# Side-chain changes in a nanobody against a bacterial SH3 domain

## The target and its site

The target is an SH3 domain-containing protein from Rhodobacterales, and the sequence used may represent just one domain. The binder is a 116-residue nanobody.

Target sequence: MRITAAMVFLMLAGPVQAQRLAVPVDTSCPADSQAACAGAATVTGLNPQGDGFLAIRTGPGTRYKVIGKLYNGDEVTTYRSHGEWQAVRGRGVTGWVHGRWLDNHRP

Starting nanobody: EVQLQASGGGLVQAGGSLRLSCAASRSISSFSYLGWYRQAPGKQRELVASIISSGRINYPDSVKGRFAISRDNAENTVYLQMNSLKPEDTAVYYCNTVGGADIEFWGQGTQVTVSS

Predicted complex (target, then binder):
Amino acid sequence: MRITAAMVFLMLAGPVQAQRLAVPVDTSCPADSQAACAGAATVTGLNPQGDGFLAIRTGPGTRYKVIGKLYNGDEVTTYRSHGEWQAVRGRGVTGWVHGRWLDNHRP
Amino acid sequence: EVQLQASGGGLVQAGGSLRLSCAASRSISSFSYLGWYRQAPGKQRELVASIISSGRINYPDSVKGRFAISRDNAENTVYLQMNSLKPEDTAVYYCNTVGGADIEFWGQGTQVTVSS
């Protein structure tokens, strides 16, 4: 099989399976950008005696499906926010989390 | 299943103080987030104080320096100390808890009325 099959996978604009996001996260940096297009933050404040995880959702709100979990001490890449919701990438999952659980924001 | 009950509201003159209490039906030591909110007639509910399990506290500028949130795990109670009250603080005050899965529990409110 030729390398062309691998390029077809790349041309699947937002693979349906990878597009579990109802609201997309722009993780690309414009080629002409001089500022960092992404930041970093740390997950904090979850209570292990409670549910113990931070839900990553397909969009910025509680109506959006959960697609991943984060835990205290996890480092995430942060992108744009929407209200109190923060677009992130953590533990190999890109999606939206409530920003109240993020601290130590850095460029 | 969590039940929350806010209490301690009342009528107070401007410049006065009140302490609100939020009692929980189970141990608050398991809660990740405890918040106080208020809603005046015709306005959206707004945050006035929050504390998370790590101890990080947040206040909006409108109440910073006048309001203080605290919790007492032994009493299963969250407090809101309100000082230097203004007529603009008149609202129904609510408490809530929420975890990282975004499941929220809200208490019934208590009315605070600040007369000039």
């Amino acid at each position: 099989m030729r390398i062309t099959a691998a390029m077809v996978f790349l041309m699947l604009a937002g693979p349906v399976q990878a597009q579990r996001l109802a609201v997309p996260v722009d993780t690309s940096c414009p080629a002409d950008s001089q500022a960092a297009c992404a930041g970093a933050a740390t997950v904090t404040g979850l209570n292990p005696q409670g549910d113990g995880f931070l839900a990553i959702r397909t969009g910025p709100g509680t109506r959006y499906k959960v697609i991943g979990k984060l835990y205290n001490g996890d480092e995430v890449t942060t992108y744009r926010s929407h209200g109190e919701w923060q677009a992130v990438r953590g533990r190999g999952v890109t999606g939206w989390v409530h920003g109240r659980w993020l601290d130590n924001h850095r460029p | 299943e969590v039940q929350l009950q806010a209490s301690g509201g009342g009528l107070v003159q401007a410049g006065g103080s009140l302490r609100l209490s939020c009692a929980a039906s189970r141990s608050i030591s398991s809660f990740s987030y405890l918040g106080w909110y208020r809603q005046a007639p015709g306005k959206q509910r707004e945050l006035v104080a929050s504390i998370i399990s790590s101890g990080r506290i947040n206040y909006p500028d409108s109440v910073k320096g006048r309001f203080a949130i605290s919790r007492d795990n032994a009493e299963n109670t969250v407090y809101l100390q309100m000082n230097s009250l203004k007529p603009e603080d008149t609202a129904v005050y609510y408490c809530n808890t929420v975890g990282g899965a975004d499941i929220e529990f809200w208490g019934q409110g208590t009315q605070v009325t600040v007369s000039s």

Residues are numbered sequentially along each chain, without an antibody numbering scheme. Every structure and every effect on binding described here is a computational prediction, not a measurement.

The site combines loops, strands and a short helical segment. The nanobody's CDR1 lies along target N47 and reaches R100 and W101. CDR2 meets target T44, G45 and D103, while CDR3 runs past target D51, F53, A55 and R57.

Each trial modifies the template, meaning the best design so far, and is compared with it.

## Trial 1: G99N/A101Q

G99N/A101Q is expected to reduce affinity sharply. In the template's CDR3, G99 grazes target D51 and W101, while A101 rests on target F53 and hydrogen-bonds through its backbone to D51 and R57. Both replacements add polar bulk, but the variant cannot be placed reliably, so the cause is unclear. The starting design remains the template.

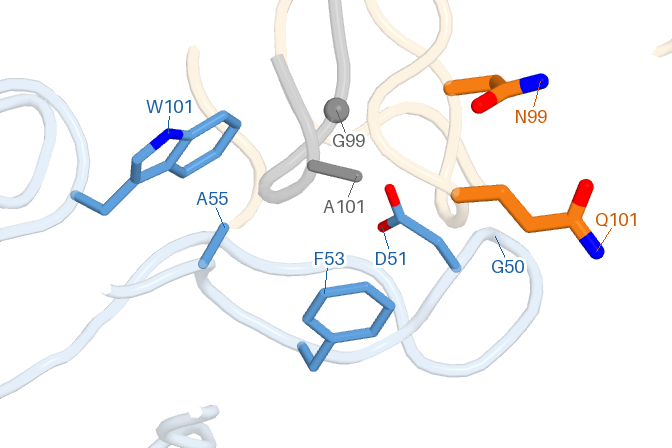
G99N/A101Q laid onto the template's pose near target D51, F53 and W101, with old side chains gray, new ones orange and target residues blue. In every panel, a dashed line is a polar contact in that particular model; the text counts only contacts that most of the models share.

## Trial 2: S29N/F31G

S29N/F31G is expected to reduce affinity. Both CDR1 positions originally hydrogen-bond to target N47 through their backbones. Such bonds depend on loop shape, which a flexible glycine might disturb, though no dependable pose is available to confirm this. The template stands.

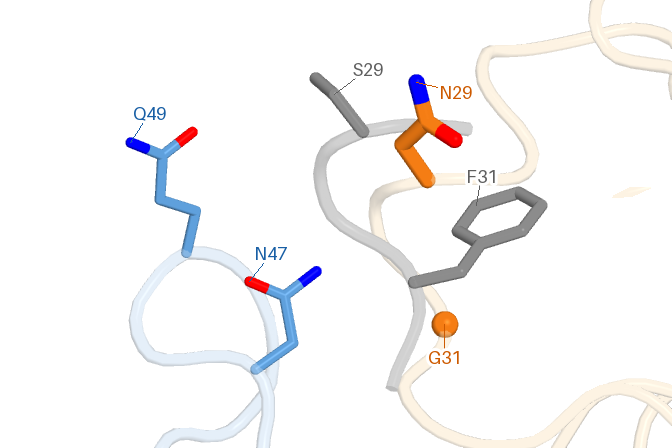
S29N/F31G beside target N47 and Q49.

## Trial 3: Y33F/S53T

A large drop in affinity is predicted for Y33F/S53T, and neither change is kept. Binder Y33 packs against target R100 and W101, and binder S53 in CDR2 hydrogen-bonds to the backbone of target G45. Removing a hydroxyl and adding a methyl look conservative, yet the variant's position on the target becomes uncertain.

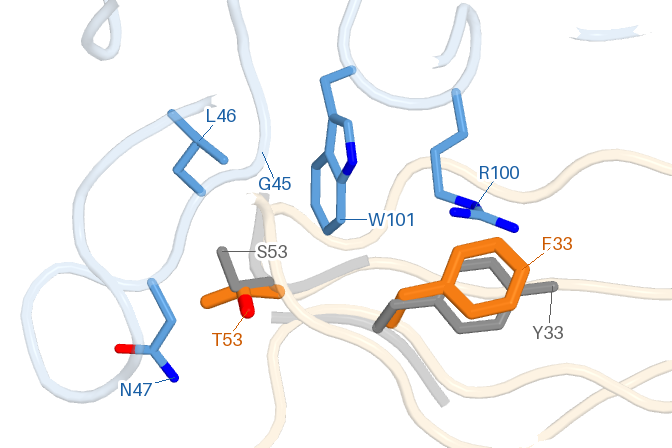
Y33F/S53T with target G45, N47, R100 and W101.

## Trial 4: S53T/G100F

S53T/G100F is expected to reduce affinity greatly, so the template is unchanged. Binder G100 in CDR3 makes a backbone-to-backbone hydrogen bond with target A55, a close approach that may leave no room for a ring. No reliable pose emerges, and S53T, next to target G45 and N47, could also be responsible.

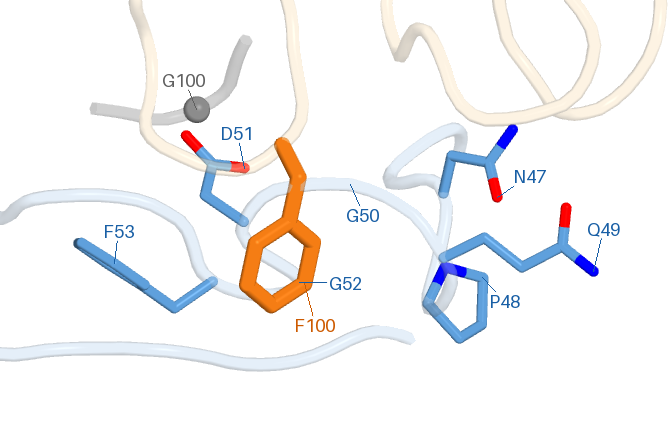
G100F laid onto the template's pose near target N47, D51 and F53.

## Trial 5: I52M/G99I

With I52M/G99I, predicted affinity falls steeply, and the pair is dropped. Binder I52 in CDR2 packs against target G45, and methionine replaces its branched side chain with a flexible one. Isoleucine at binder position 99 could put a greasy group beside acidic target D51. Either might be costly, but the pose is too uncertain to tell.

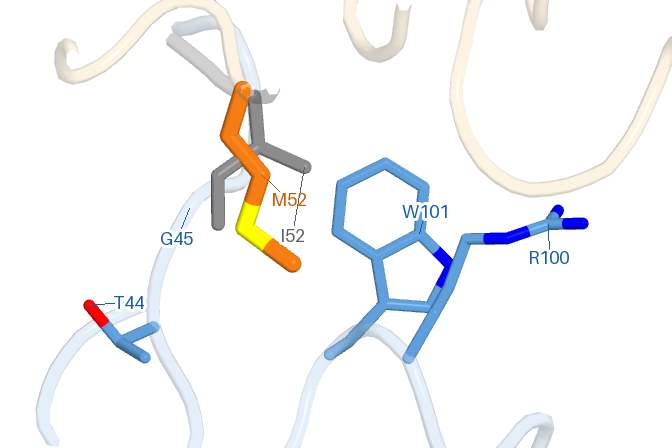
I52M near target T44, G45 and W101.

## Trial 6: S29T/S32G

S29T/S32G is expected to reduce affinity. Binder T29 keeps the backbone bond to target N47. Glycine at position 32, however, gives up serine's packing on target L46 and W101 and its bond to the N47 backbone. Binder S30 also leaves target Q49. These uncompensated losses plausibly explain the result, and the template stays.

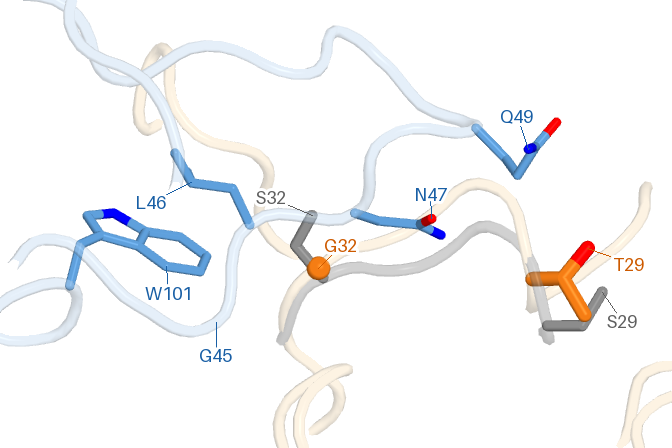
S29T/S32G with target L46, N47, Q49 and W101.

## Trial 7: S32G/G99N

S32G/G99N is expected to enhance affinity, and it becomes the template. Binder N99 hydrogen-bonds to target D51, a natural pairing of amide and carboxylate, and binder R56 gains a bond to the backbone of target L102. Meanwhile CDR1 loosens: G32 only brushes the target, S29 and F31 lose their bonds to target N47, and S30 leaves target Q49.

Both changes appeared earlier in unfavorable pairs, so context matters. Perhaps the smaller residue 32 lets the nanobody settle in a way that accommodates N99.

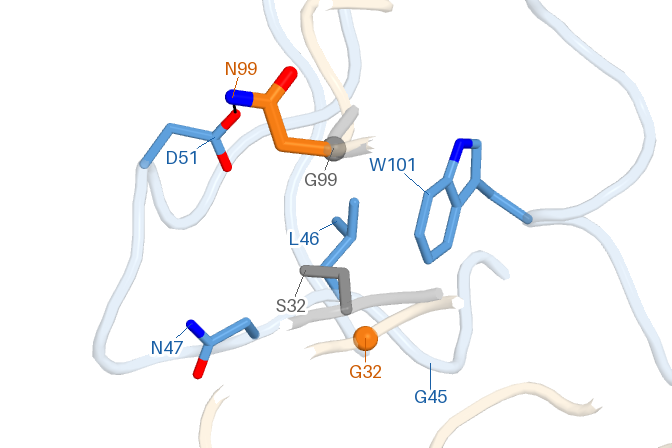
S32G/G99N with target N47, D51 and W101.

## Trial 8: F31Y/G32R

F31Y/G32R is expected to reduce affinity severely and is discarded. Binder F31 now only grazes target N47, and G32 sits lightly against target G45, N47 and W101. A long, charged arginine may not fit there, although without a trustworthy pose the tyrosine cannot be excluded as the cause.

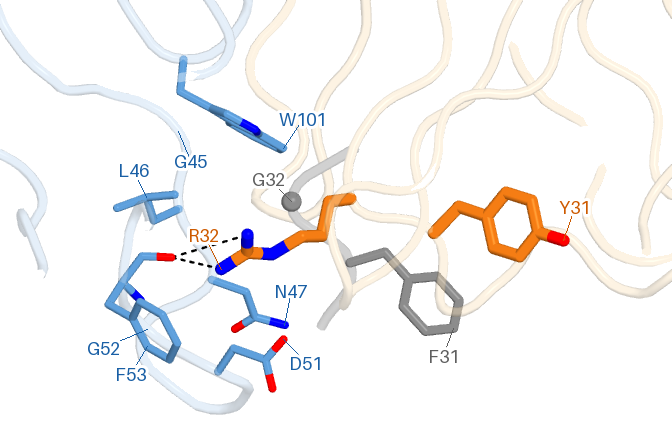
F31Y/G32R near target G45, N47 and W101.

## Trial 9: S30T/D102E

Affinity is expected to rise with S30T/D102E, and both changes carry forward. In CDR3, D102 forms a salt bridge with target R57 and packs on T62. Glutamate, one methylene longer, keeps T62, adds packing on target W85 and H98, hydrogen-bonds to target W101 and moves its salt bridge to target R100.

Binder T30 loses serine's backbone bond to target N47. The glutamate's extra reach is therefore the likelier source of the gain, though it is not tested alone.

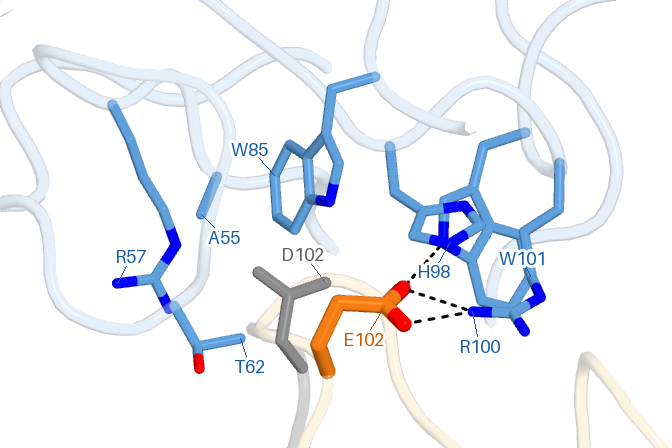
D102E among target R57, W85, H98, R100 and W101.

## Trial 10: G100F/E102H

G100F/E102H is expected to reduce affinity drastically, leaving the template as it is. Histidine lacks the negative charge that pairs binder E102 with target R100, and phenylalanine again adds bulk where the binder's backbone meets target A55. Both are plausible liabilities, but the variant has no dependable pose.

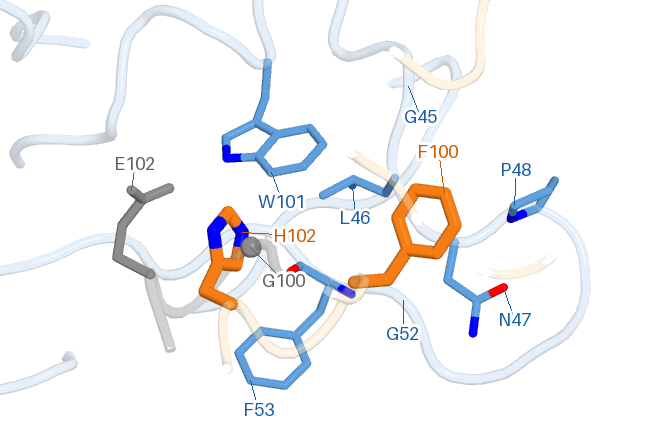
G100F/E102H laid onto the template's pose near target N47, F53 and W101.

## Trial 11: I52L/A101Q

I52L/A101Q is expected to enhance affinity and gives the new template. Binder I52 at this stage packs on target W101, and leucine spans both W101 and G45. Binder Q101 retains alanine's contacts with target F53 and R57, while adding packing on A55 and a hydrogen bond to the F53 backbone. Binder R56 regains a bond to target T44, though binder S53 loses its packing on G45.

Either change may contribute. A101Q was also part of trial 1, so its effect seems to depend on the residues around it.

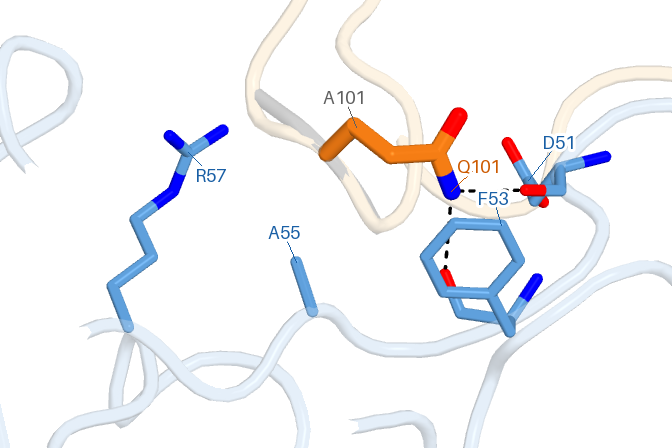
A101Q with target F53, A55 and R57.

## Trial 12: L52W/R56G

L52W/R56G brings a large predicted loss of affinity and is set aside. Binder R56 in CDR2 forms a salt bridge with target D103 and hydrogen-bonds to target T44 and the R100 backbone, all of which glycine loses. Binder W52 packs on target R100 and W101, while binder Y33 loses those same partners, suggesting that the larger ring displaces it.

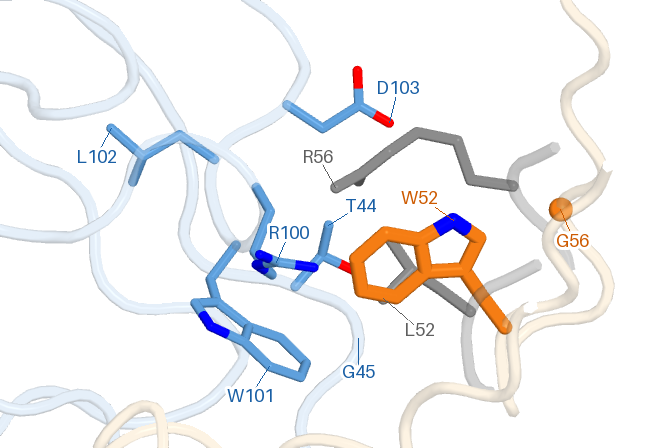
L52W/R56G with target T44, R100, W101 and D103.

## Trial 13: S53G/Q101I

S53G/Q101I is expected to reduce affinity substantially. Binder G53 has no hydroxyl to offer the backbone of target G45. Binder I101 still packs on target F53 and A55, but cannot make glutamine's bond to the F53 backbone. Binder R56 also trades target T44 for the L102 backbone. Packing alone apparently cannot replace the polar contacts, and the template is retained.

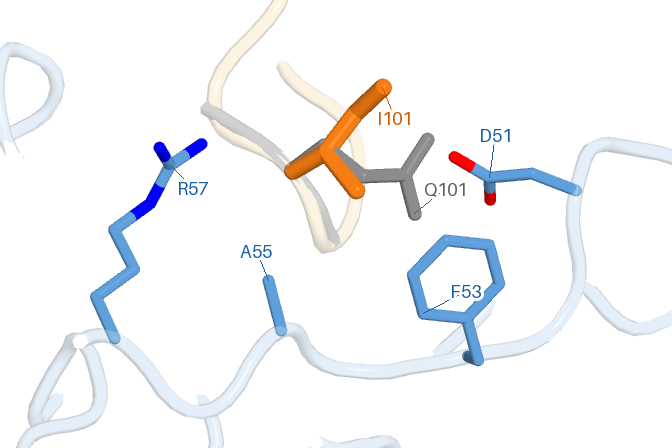
Q101I with target F53, A55 and R57.

## Trial 14: S29G/R56P

Lower affinity is predicted for S29G/R56P, so neither change is adopted. The template's S29 again has a backbone bond to target N47, which G29 loses. Proline removes binder R56's whole network with target T44, R100 and D103, probably the greater cost. Binder Q101 also shifts its hydrogen bond from the target F53 backbone to D51.

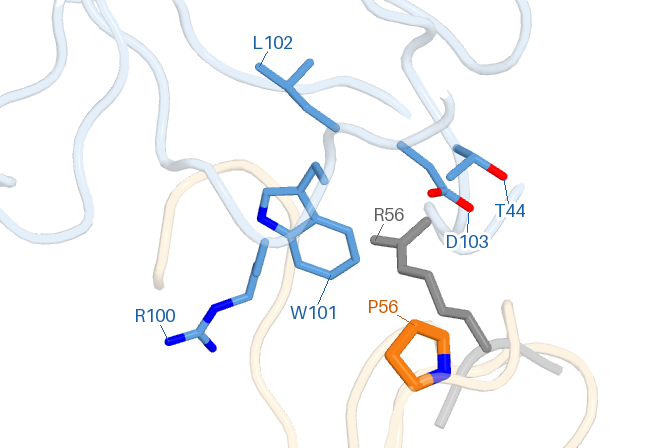
R56P near target T44, R100 and D103.

## Trial 15: G32T/L52S

G32T/L52S is expected to reduce affinity heavily, and the template holds. Threonine adds a branched side chain close to target G45, N47 and W101, while serine removes the leucine that covers G45 and W101. Crowding and lost hydrophobic contact are both possible, but the pose is unresolved.

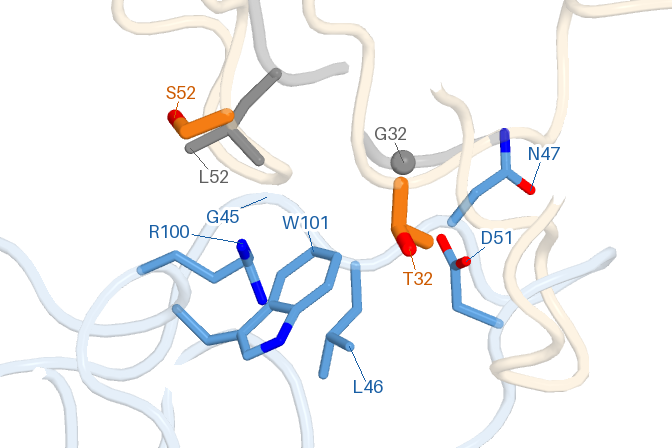
G32T/L52S laid onto the template's pose near target G45, N47 and W101.

## Trial 16: F31I/G100H

For F31I/G100H, the prediction is a steep decline in affinity, and the pair is not kept. Binder F31 has only slight contact with target N47, whereas histidine puts another ring at the backbone contact with target A55. Crowding would fit the G100F results, though the variant cannot be placed with confidence.

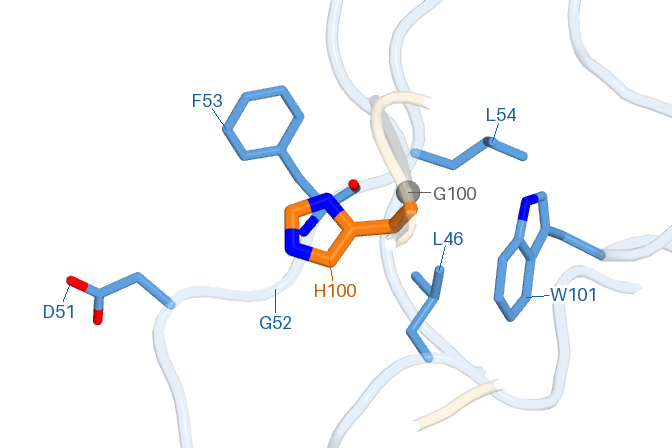
G100H near target D51, F53 and L54.

## The final design

The best design is the template from trial 11, carrying S30T/S32G/I52L/G99N/A101Q/D102E. Its modelled interface is confident, and it is expected to bind far more strongly than the starting nanobody.

Final nanobody: EVQLQASGGGLVQAGGSLRLSCAASRSISTFGYLGWYRQAPGKQRELVASILSSGRINYPDSVKGRFAISRDNAENTVYLQMNSLKPEDTAVYYCNTVNGQEIEFWGQGTQVTVSS

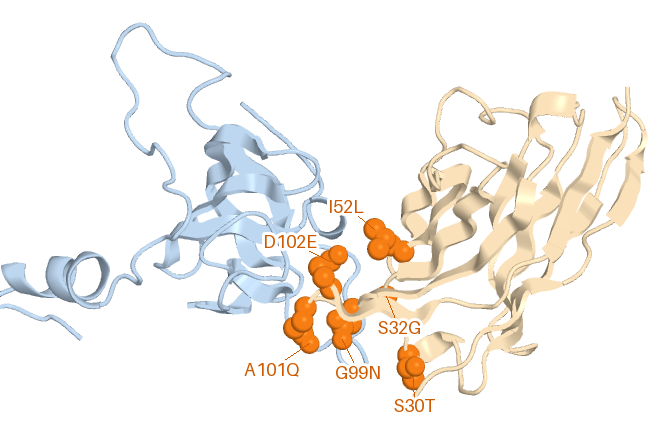
The final complex, with the target pale blue, the binder pale orange and side chains that differ from the start as orange spheres.

## What this target wants from a binder

In CDR3, the predictions favor asparagine at binder position 99 beside target D51, and glycine at 100 for close backbone pairing with target A55. They favor glutamine at 101 to reach the target F53 backbone, and glutamate at 102 to engage target R100 and W101.

In CDR2, they favor leucine at binder position 52 over target G45 and W101, serine at 53 for the G45 backbone, and arginine at 56 opposite target D103. In CDR1, they favor keeping binder Y33 against target R100 and W101 and the S29 backbone against N47, with glycine at 32 when it accompanies N99.

The predictions disfavor rings at binder position 100, residues larger than serine at 32, tryptophan or serine at 52, and replacing F31, S53, R56 or the acid at 102. Because every change is made as part of a pair, these preferences are inferences that may hold only in combination.